Nanobody substitutions at the FapD interface

The target is the peptidase C39 domain of FapD, a probable functional amyloid protease from Pseudomonas fluorescens.

Target sequence: QKTDFSCGAAALATILRQAYWLDVDEEHVIKGMLVNADQDLVRTQGFSMLDMKRYLESIGMRARGYKIGPDTLLTVKIPVVVLVEIRGYKHFVVMQRAEKDWVYIGDPVLGNKRLSRDDFLAGWNGIVFAV

Starting nanobody, numbered sequentially along the chain: QVQLVESGGALVQPGGSLRLSCAASGYTFSIFPFRWYRQAPGKEREWVAGIRAGDRSTKYEDSVKGRFTISRDDARNTVYLQMNSLKPEDTAVYYCAKPDYFGGRILREYWGQGTQVTVSS

This is the structural model for those sequences.
């Protein structure tokens, strides 16, 4: 329903700075993603995972989306971005860790949060985006 | 496609100076750190110097500190190594390197073909 068009860029910038110590911020990521994006679509629907992948490849990074099951989520130990819907609001967040009962996320806008496993799974499409 | 091309290696006398260049293409040069390595005949490749993006802070291996200076020109996508007071033990093939990141770590580094520096009287 609602789309935060910059949350994907903020999640990427977080990983690039914190995991890899690259000199990049959210503004750099937004500008880079807009180069090859359908800008009208971005304004109405926000950036896609494909937009994020194209950007990362353009700057010399690797990126890959994986479709995984809920039990595999517990084993993810690498930096990933996920798309989560909560109360009709979809946005990209960094998944910090998943436990049996809780999933811990870093929301670039709202800060660190946790969701019950059931709430997370209900709003998640099964894709993790590894960077 | 990532490419790194080193140049500037030569035969020089002890006490001489050289400036090595590393031209980079195929990625966004300005956000990445760079390193110089060298490999003398029969020895393992060793780290020489590094420079970060952003604040451009530098680090040097002890034996070259004060004699070598790493720098970068983001407008020309080029990294330099200024080598002064060269000694015979600096004789080596010099390589520049760029990290290849994935999964929260460096998978490998991309290397150029290297440039030969020979210090001999």
């Amino acid at each position: 329903q609602k789309t935060d068009f910059s949350c994907g860029a903020a999640a990427l910038a977080t990983i690039l700075r914190q995991a890899y110590w690259l000199d990049v911020d959210e503004e750099h990521v937004i500008k880079g993603m807009l180069v090859n994006a359908d800008q009208d679509l971005v304004r109405t629907q926000g950036f896609s995972m494909l937009d994020m992948k194209r950007y990362l490849e353009s700057i010399g990074m690797r990126a890959r989306g994986y479709k995984i099951g809920p039990d595999t989520l517990l084993t993810v130990k690498i930096p990933v971005v996920v798309l989560v819907e909560i109360r009709g609001y979809k946005h990209f967040v960094v998944m910090q860790r998943a436990e049996k009962d809780w999933v811990y996320i870093g929301d670039p806008v709202l800060g660190n949060k946790r969701l019950s496993r059931d709430d997370f799974l209900a709003g998640w499409n099964g894709i993790v985006f590894a960077v | 496609q990532v490419q790194l091309v080193e140049s500037g290696g030569a035969l020089v006398q002890p006490g001489g100076s050289l400036r090595l260049s590393c031209a980079a293409s195929g990625y966004t040069f300005s956000i990445f750190p760079f390193r110089w390595y060298r490999q003398a005949p029969g020895k393992e490749r060793e780290w020489v110097a590094g420079i970060r993006a952003g604040d451009r802070s530098t680090k040097y291996e002890d034996s070259v500190k004060g004699r070598f200076t790493i720098s970068r020109d983001d407008a020309r996508n080029t990294v330099y190594l200024q080598m002064n007071s060269l000694k015979p033990e600096d004789t080596a093939v010099y390589y520049c390197a760029k990290p290849d990141y994935f999964g929260g770590r460096i998978l490998r580094e991309y290397w150029g073909q290297g440039t030969q520096v020979t210090v001999s009287s």

All structures here, and the effects of all substitutions, are computed predictions rather than measurements.

Round 1. Does Phe102Leu/Arg108Asn bring about stronger predicted binding than that of the starting design? No, predicted binding weakens sharply. In the binder's CDR3 loop, Phe102 rests against the target's Arg62, Ala130 and Val131, while Arg108 sits near the like charge of that same arginine. The variant has no reliable placement on the target. Asparagine should ease the repulsion, so the lost aromatic ring is the likelier cause, though the two substitutions are not separated.

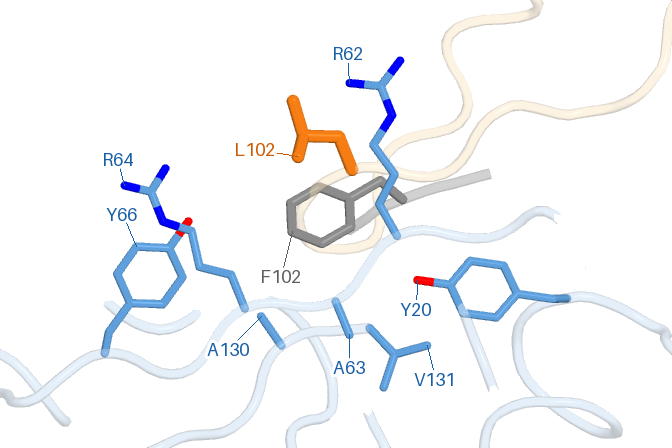
Phe102Leu near target Arg62, Ala130 and Val131, with the old side chain gray, the new one orange and target residues blue. The close-ups each come from a single predicted structure, whose polar contacts are dashed; only those that persist from model to model count as bonds in the text.

Round 2. If you tried Tyr27Phe/Phe102Met, what outcome would you anticipate? A steep decline in predicted binding. The binder's Tyr27, in CDR1, only brushes target Ser58, Ile59 and Gly60, and loses just a hydroxyl. Methionine keeps position 102 hydrophobic but replaces a flat ring with a flexible chain. That may be the larger disturbance, but the variant's position is too uncertain to show it.

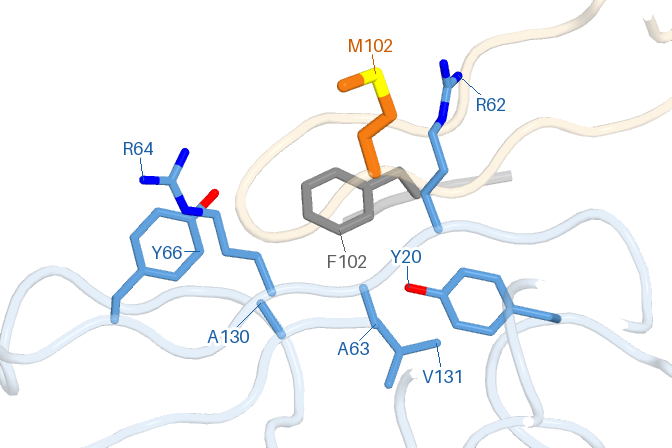
Phe102Met beside target Arg62, Ala130 and Val131.

Round 3. Does the Phe32Leu/Gly104Asp variant enhance binding? No, it greatly reduces modelled binding, and no dependable arrangement emerges. In the running best, CDR1's Phe32 lies against target Leu22 and Met61, and the backbone of CDR3's Gly104 hydrogen-bonds to target Tyr20. Leucine may cover the hydrophobic patch less well, while aspartate adds charge and restricts the backbone. Either could be responsible.

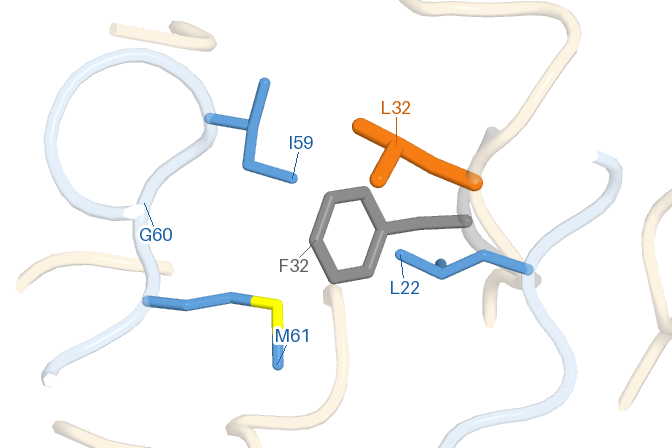
Phe32Leu with target Leu22, Ile59, Gly60 and Met61.

Round 4. How would you characterise the impact of Tyr27His/Phe32Tyr on the bound state? Its predicted stability is about the same, so neither substitution is kept. The binder's His27 stays at the fringe. Its Tyr32 preserves the ring's contact with target Leu22 and Met61 and adds hydrogen bonds to the backbone of target Ile59 and Gly60. Binder Tyr101 also gains a bond to target Tyr20, and binder Leu107 meets target Arg62. However, the binder's Thr28 and Lys98 lose their own bonds to target Ile59 and Gly60, so gains and losses plausibly cancel.

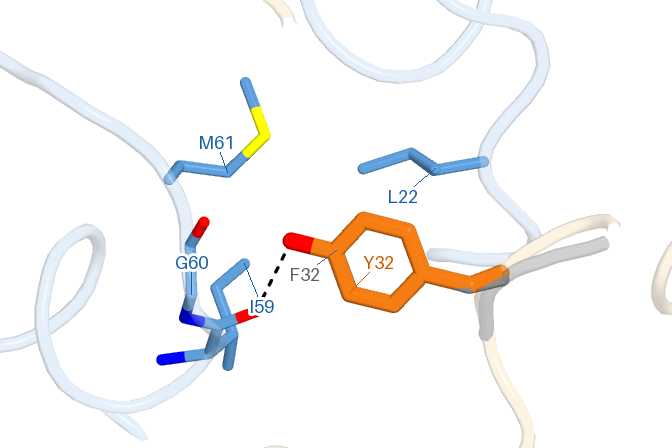
Phe32Tyr with target Leu22, Ile59, Gly60 and Met61.

Round 5. Does the Tyr27Phe/Phe102Val variant represent an improvement in binding? No, the prediction is a large regression, with no trustworthy binding geometry. Short, branched valine probably cannot span the surface that the binder's Phe102 covers from target Arg62 to Val131. As in round 2, the accompanying change at position 27 prevents firm attribution.

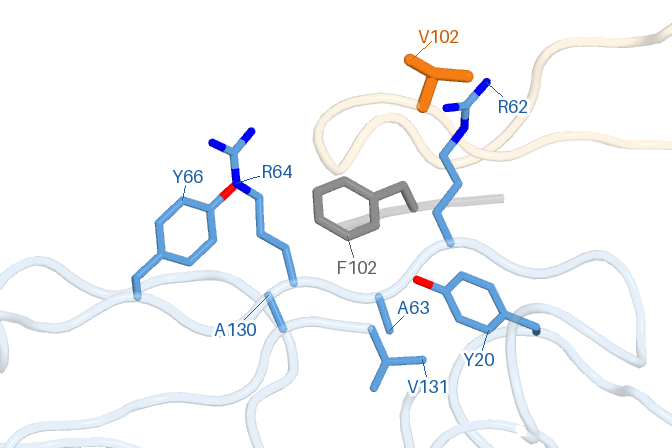
Phe102Val, laid onto the earlier design's pose, near target Arg62, Ala130 and Val131.

Round 6. Which bin does Tyr101Arg belong in: stronger binder, weaker binder or no change? Weaker binder, by prediction. Tyr101 in CDR3 nestles against target Tyr20, Leu22 and Met61, whereas the arginine variant cannot be placed with confidence. A charged group is probably a poor substitute for a ring on this largely nonpolar patch.

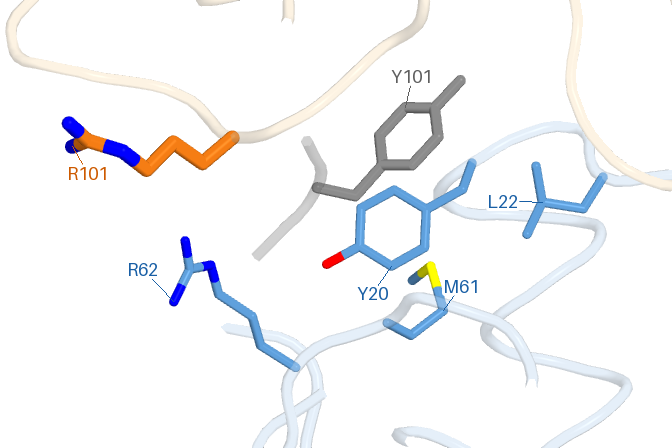
Tyr101Arg, laid onto the earlier design's pose, with target Tyr20, Leu22, Met61 and Arg62.

Round 7. Does Ile31Tyr/Asp100Gln bring about stronger binding than that of the running best? No, computed binding weakens. CDR1's Ile31 touches target Asp23 and Ile59 and shares a backbone hydrogen bond with the former, while CDR3's Asp100 forms a salt bridge with target Arg62. Neutral glutamine cannot keep that charge pairing, and tyrosine may be too bulky at 31. The new contacts are too uncertain to say which matters more.

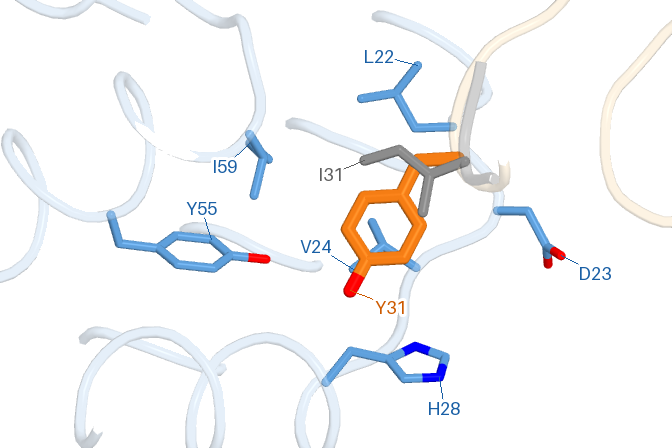
Ile31Tyr near target Leu22, Asp23, Val24 and Ile59.

Round 8. What would you anticipate from Phe102Glu alone? A large decline in predicted binding, leaving no well-defined complex. Glutamate might seem a natural partner for target Arg62, but the phenylalanine it replaces also lies against nonpolar Ala130 and Val131 of the target. This single substitution shows that position 102 matters in itself, and with leucine, methionine and valine it suggests a need for a broad hydrophobic ring.

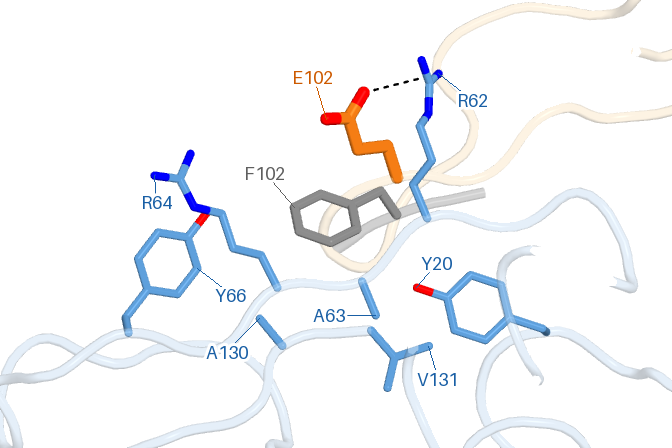
Phe102Glu beside target Arg62, Ala130 and Val131.

Round 9. Does the Phe32Val/Arg105Leu variant enhance binding? No, predicted binding is much reduced, and the starting design remains the running best. CDR3's Arg105 only grazes target Tyr20, whereas the binder's Phe32 sits against target Leu22 and Met61. The variant lacks a reliable placement, but ring loss is a reasonable suspect: the design with tyrosine at 32 holds level, while those with leucine or valine fall.

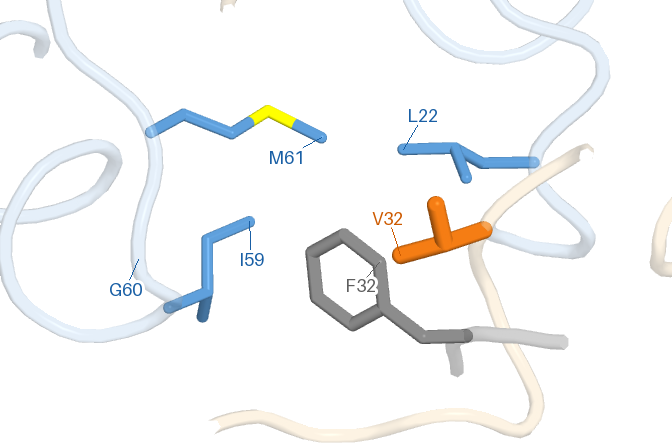
Phe32Val with target Leu22, Ile59, Gly60 and Met61.

Round 10. How does Thr28Met/Arg108Gly affect the bound state? It is predicted to be stabilised, and this variant becomes the running best. In CDR1, Met28 keeps threonine's contact and backbone hydrogen bond with target Ile59 and also reaches the target's His28. Gly108 makes no lasting contact, but the positive charge near target Arg62 is gone. Elsewhere, binder Tyr27 settles against target Gly60 and the backbone of binder Phe102 bonds to target Tyr20, while binder Ile31 lets go of target Asp23 and Ile59. Longer reach and reduced repulsion could both contribute.

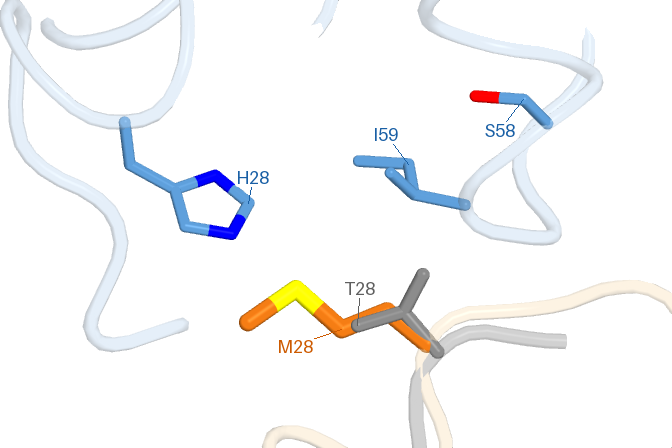
Thr28Met with target His28, Ser58 and Ile59.

Round 11. Is Tyr101Thr an improvement in binding? No, it is a severe predicted regression, and the variant's contacts cannot be trusted. Threonine retains a hydroxyl but is probably too small to cover target Tyr20, Leu22 and Met61. Together with the arginine result, this points to the ring as the useful part of the binder's Tyr101.

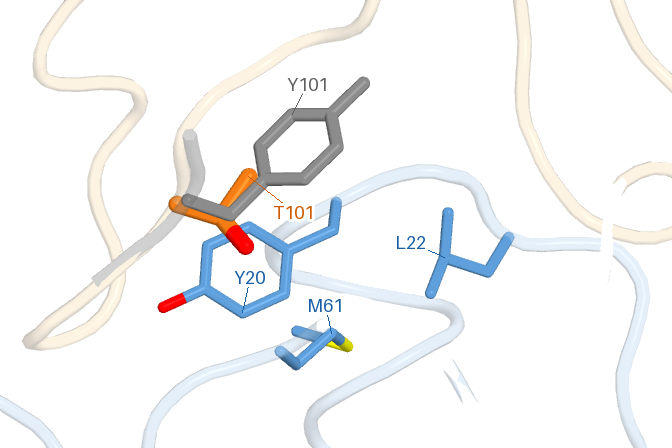
Tyr101Thr with target Tyr20, Leu22 and Met61.

Round 12. Would you sort Met28Thr under stronger binder, weaker binder or no change? Weaker binder, as computed, so methionine stays. Threonine retains the backbone bond and contact with target Ile59 but no longer reaches target His28. Because the binder's Gly108 is still present, this reversal isolates a benefit from methionine, probably its extra reach. Whether Gly108 also helps remains open.

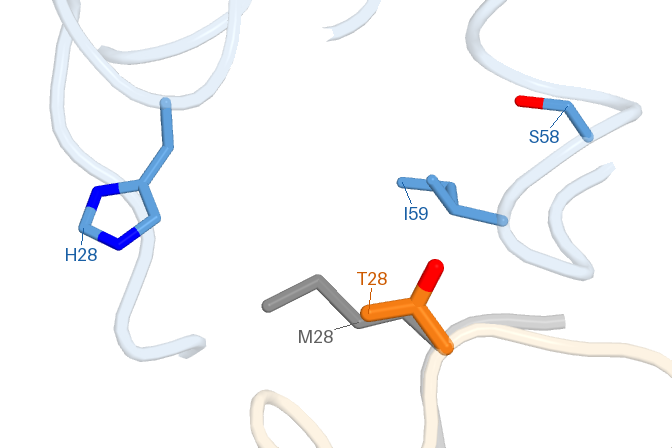
Met28Thr with target His28, Ser58 and Ile59.

Round 13. Does Glu109Phe bring about stronger binding than that of the running best? Yes, stronger binding is predicted, and the substitution is carried forward. Neither residue at this CDR3 position keeps a steady hold on the target, and the backbone bond from binder Phe102 to target Tyr20 disappears. The contacts do not explain the gain, and an effect on loop shape is only a possibility.

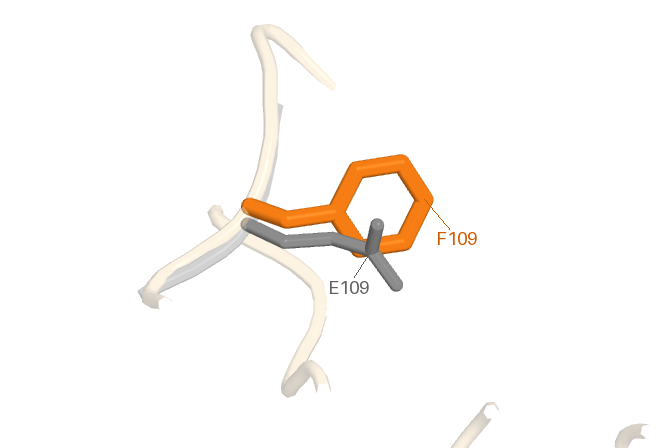
Glu109Phe, with no target residue close enough to be drawn.

Round 14. If you tried Tyr27Phe by itself, what would you anticipate? A large improvement in predicted binding, giving a new running best. Both rings merely skim target Ser58, Ile59 and Gly60, so the contacts leave the benefit of losing the hydroxyl unexplained. The result does strengthen the suspicion that position 102 causes the declines in rounds 2 and 5, although the surrounding sequence now differs.

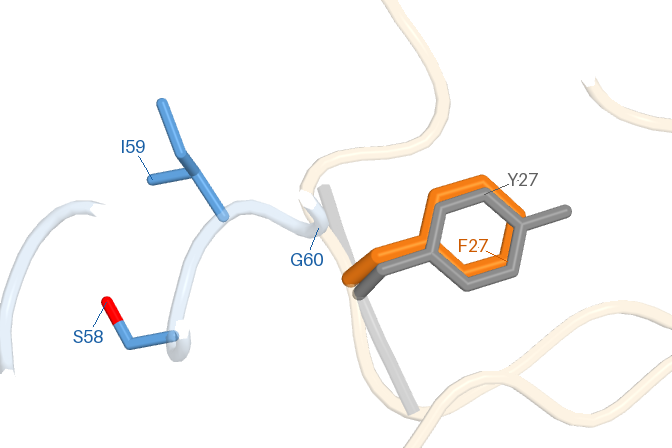
Tyr27Phe with target Ser58, Ile59 and Gly60.

Round 15. Does the Phe27Ile variant enhance binding? No, predicted binding is essentially unaltered, and phenylalanine stays. Isoleucine sits more snugly against target Ile59 and Gly60, and the binder's framework residue Val2 also meets that glycine, yet the closer contact brings no clear gain. Since histidine roughly matches tyrosine in round 4, albeit alongside another substitution, nonpolar character may matter more here than a ring.

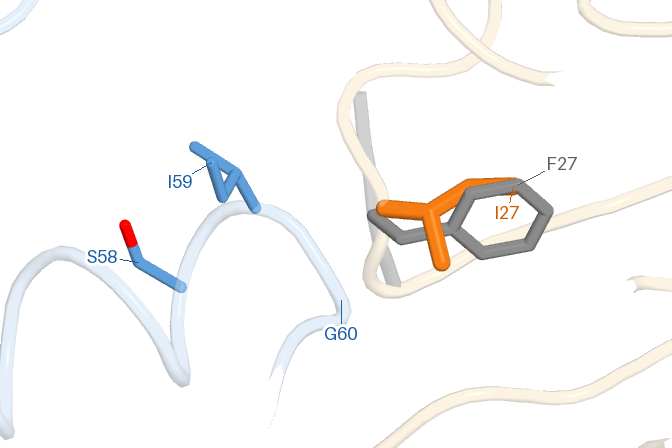
Phe27Ile with target Ser58, Ile59 and Gly60.

The best design overall is that of round 14, which carries Tyr27Phe/Thr28Met/Arg108Gly/Glu109Phe. Its interface is modelled with confidence, and its predicted binding is far better than that of the start.

Its sequence: QVQLVESGGALVQPGGSLRLSCAASGFMFSIFPFRWYRQAPGKEREWVAGIRAGDRSTKYEDSVKGRFTISRDDARNTVYLQMNSLKPEDTAVYYCAKPDYFGGRILGFYWGQGTQVTVSS

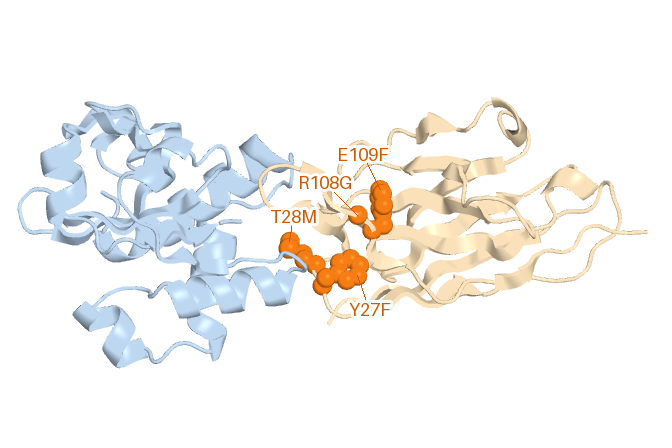
The whole final complex, with the target pale blue, the binder pale orange and the side chains that differ from the start as orange spheres.

What does this target want from a binder? The predictions favor an aromatic core: Phe32 and Tyr101 over the target patch around Leu22 and Met61, and Phe102 across target Arg62, Ala63, Ala130 and Val131. Tyrosine also appears acceptable at 32. Around this core, the favored design keeps Asp100 paired with target Arg62, Lys98 bonded to the backbone of target Gly60, and Ile31 against target Leu22 and Val24. The backbones of its Gly103 and Gly104 bond to target Tyr20, and the former also to target Val131.

At the rim, the predictions favor methionine at binder position 28, reaching the target's helical His28 and Ile59, and a nonpolar phenylalanine or isoleucine at 27. They prefer phenylalanine to glutamate at 109 for reasons that remain unclear, and removing the positive charge at 108 may help. They disfavor small or charged replacements for the core rings and, less certainly because these come paired with other substitutions, aliphatic residues at 32 or 102, tyrosine at 31, glutamine at 100 and aspartate at 104.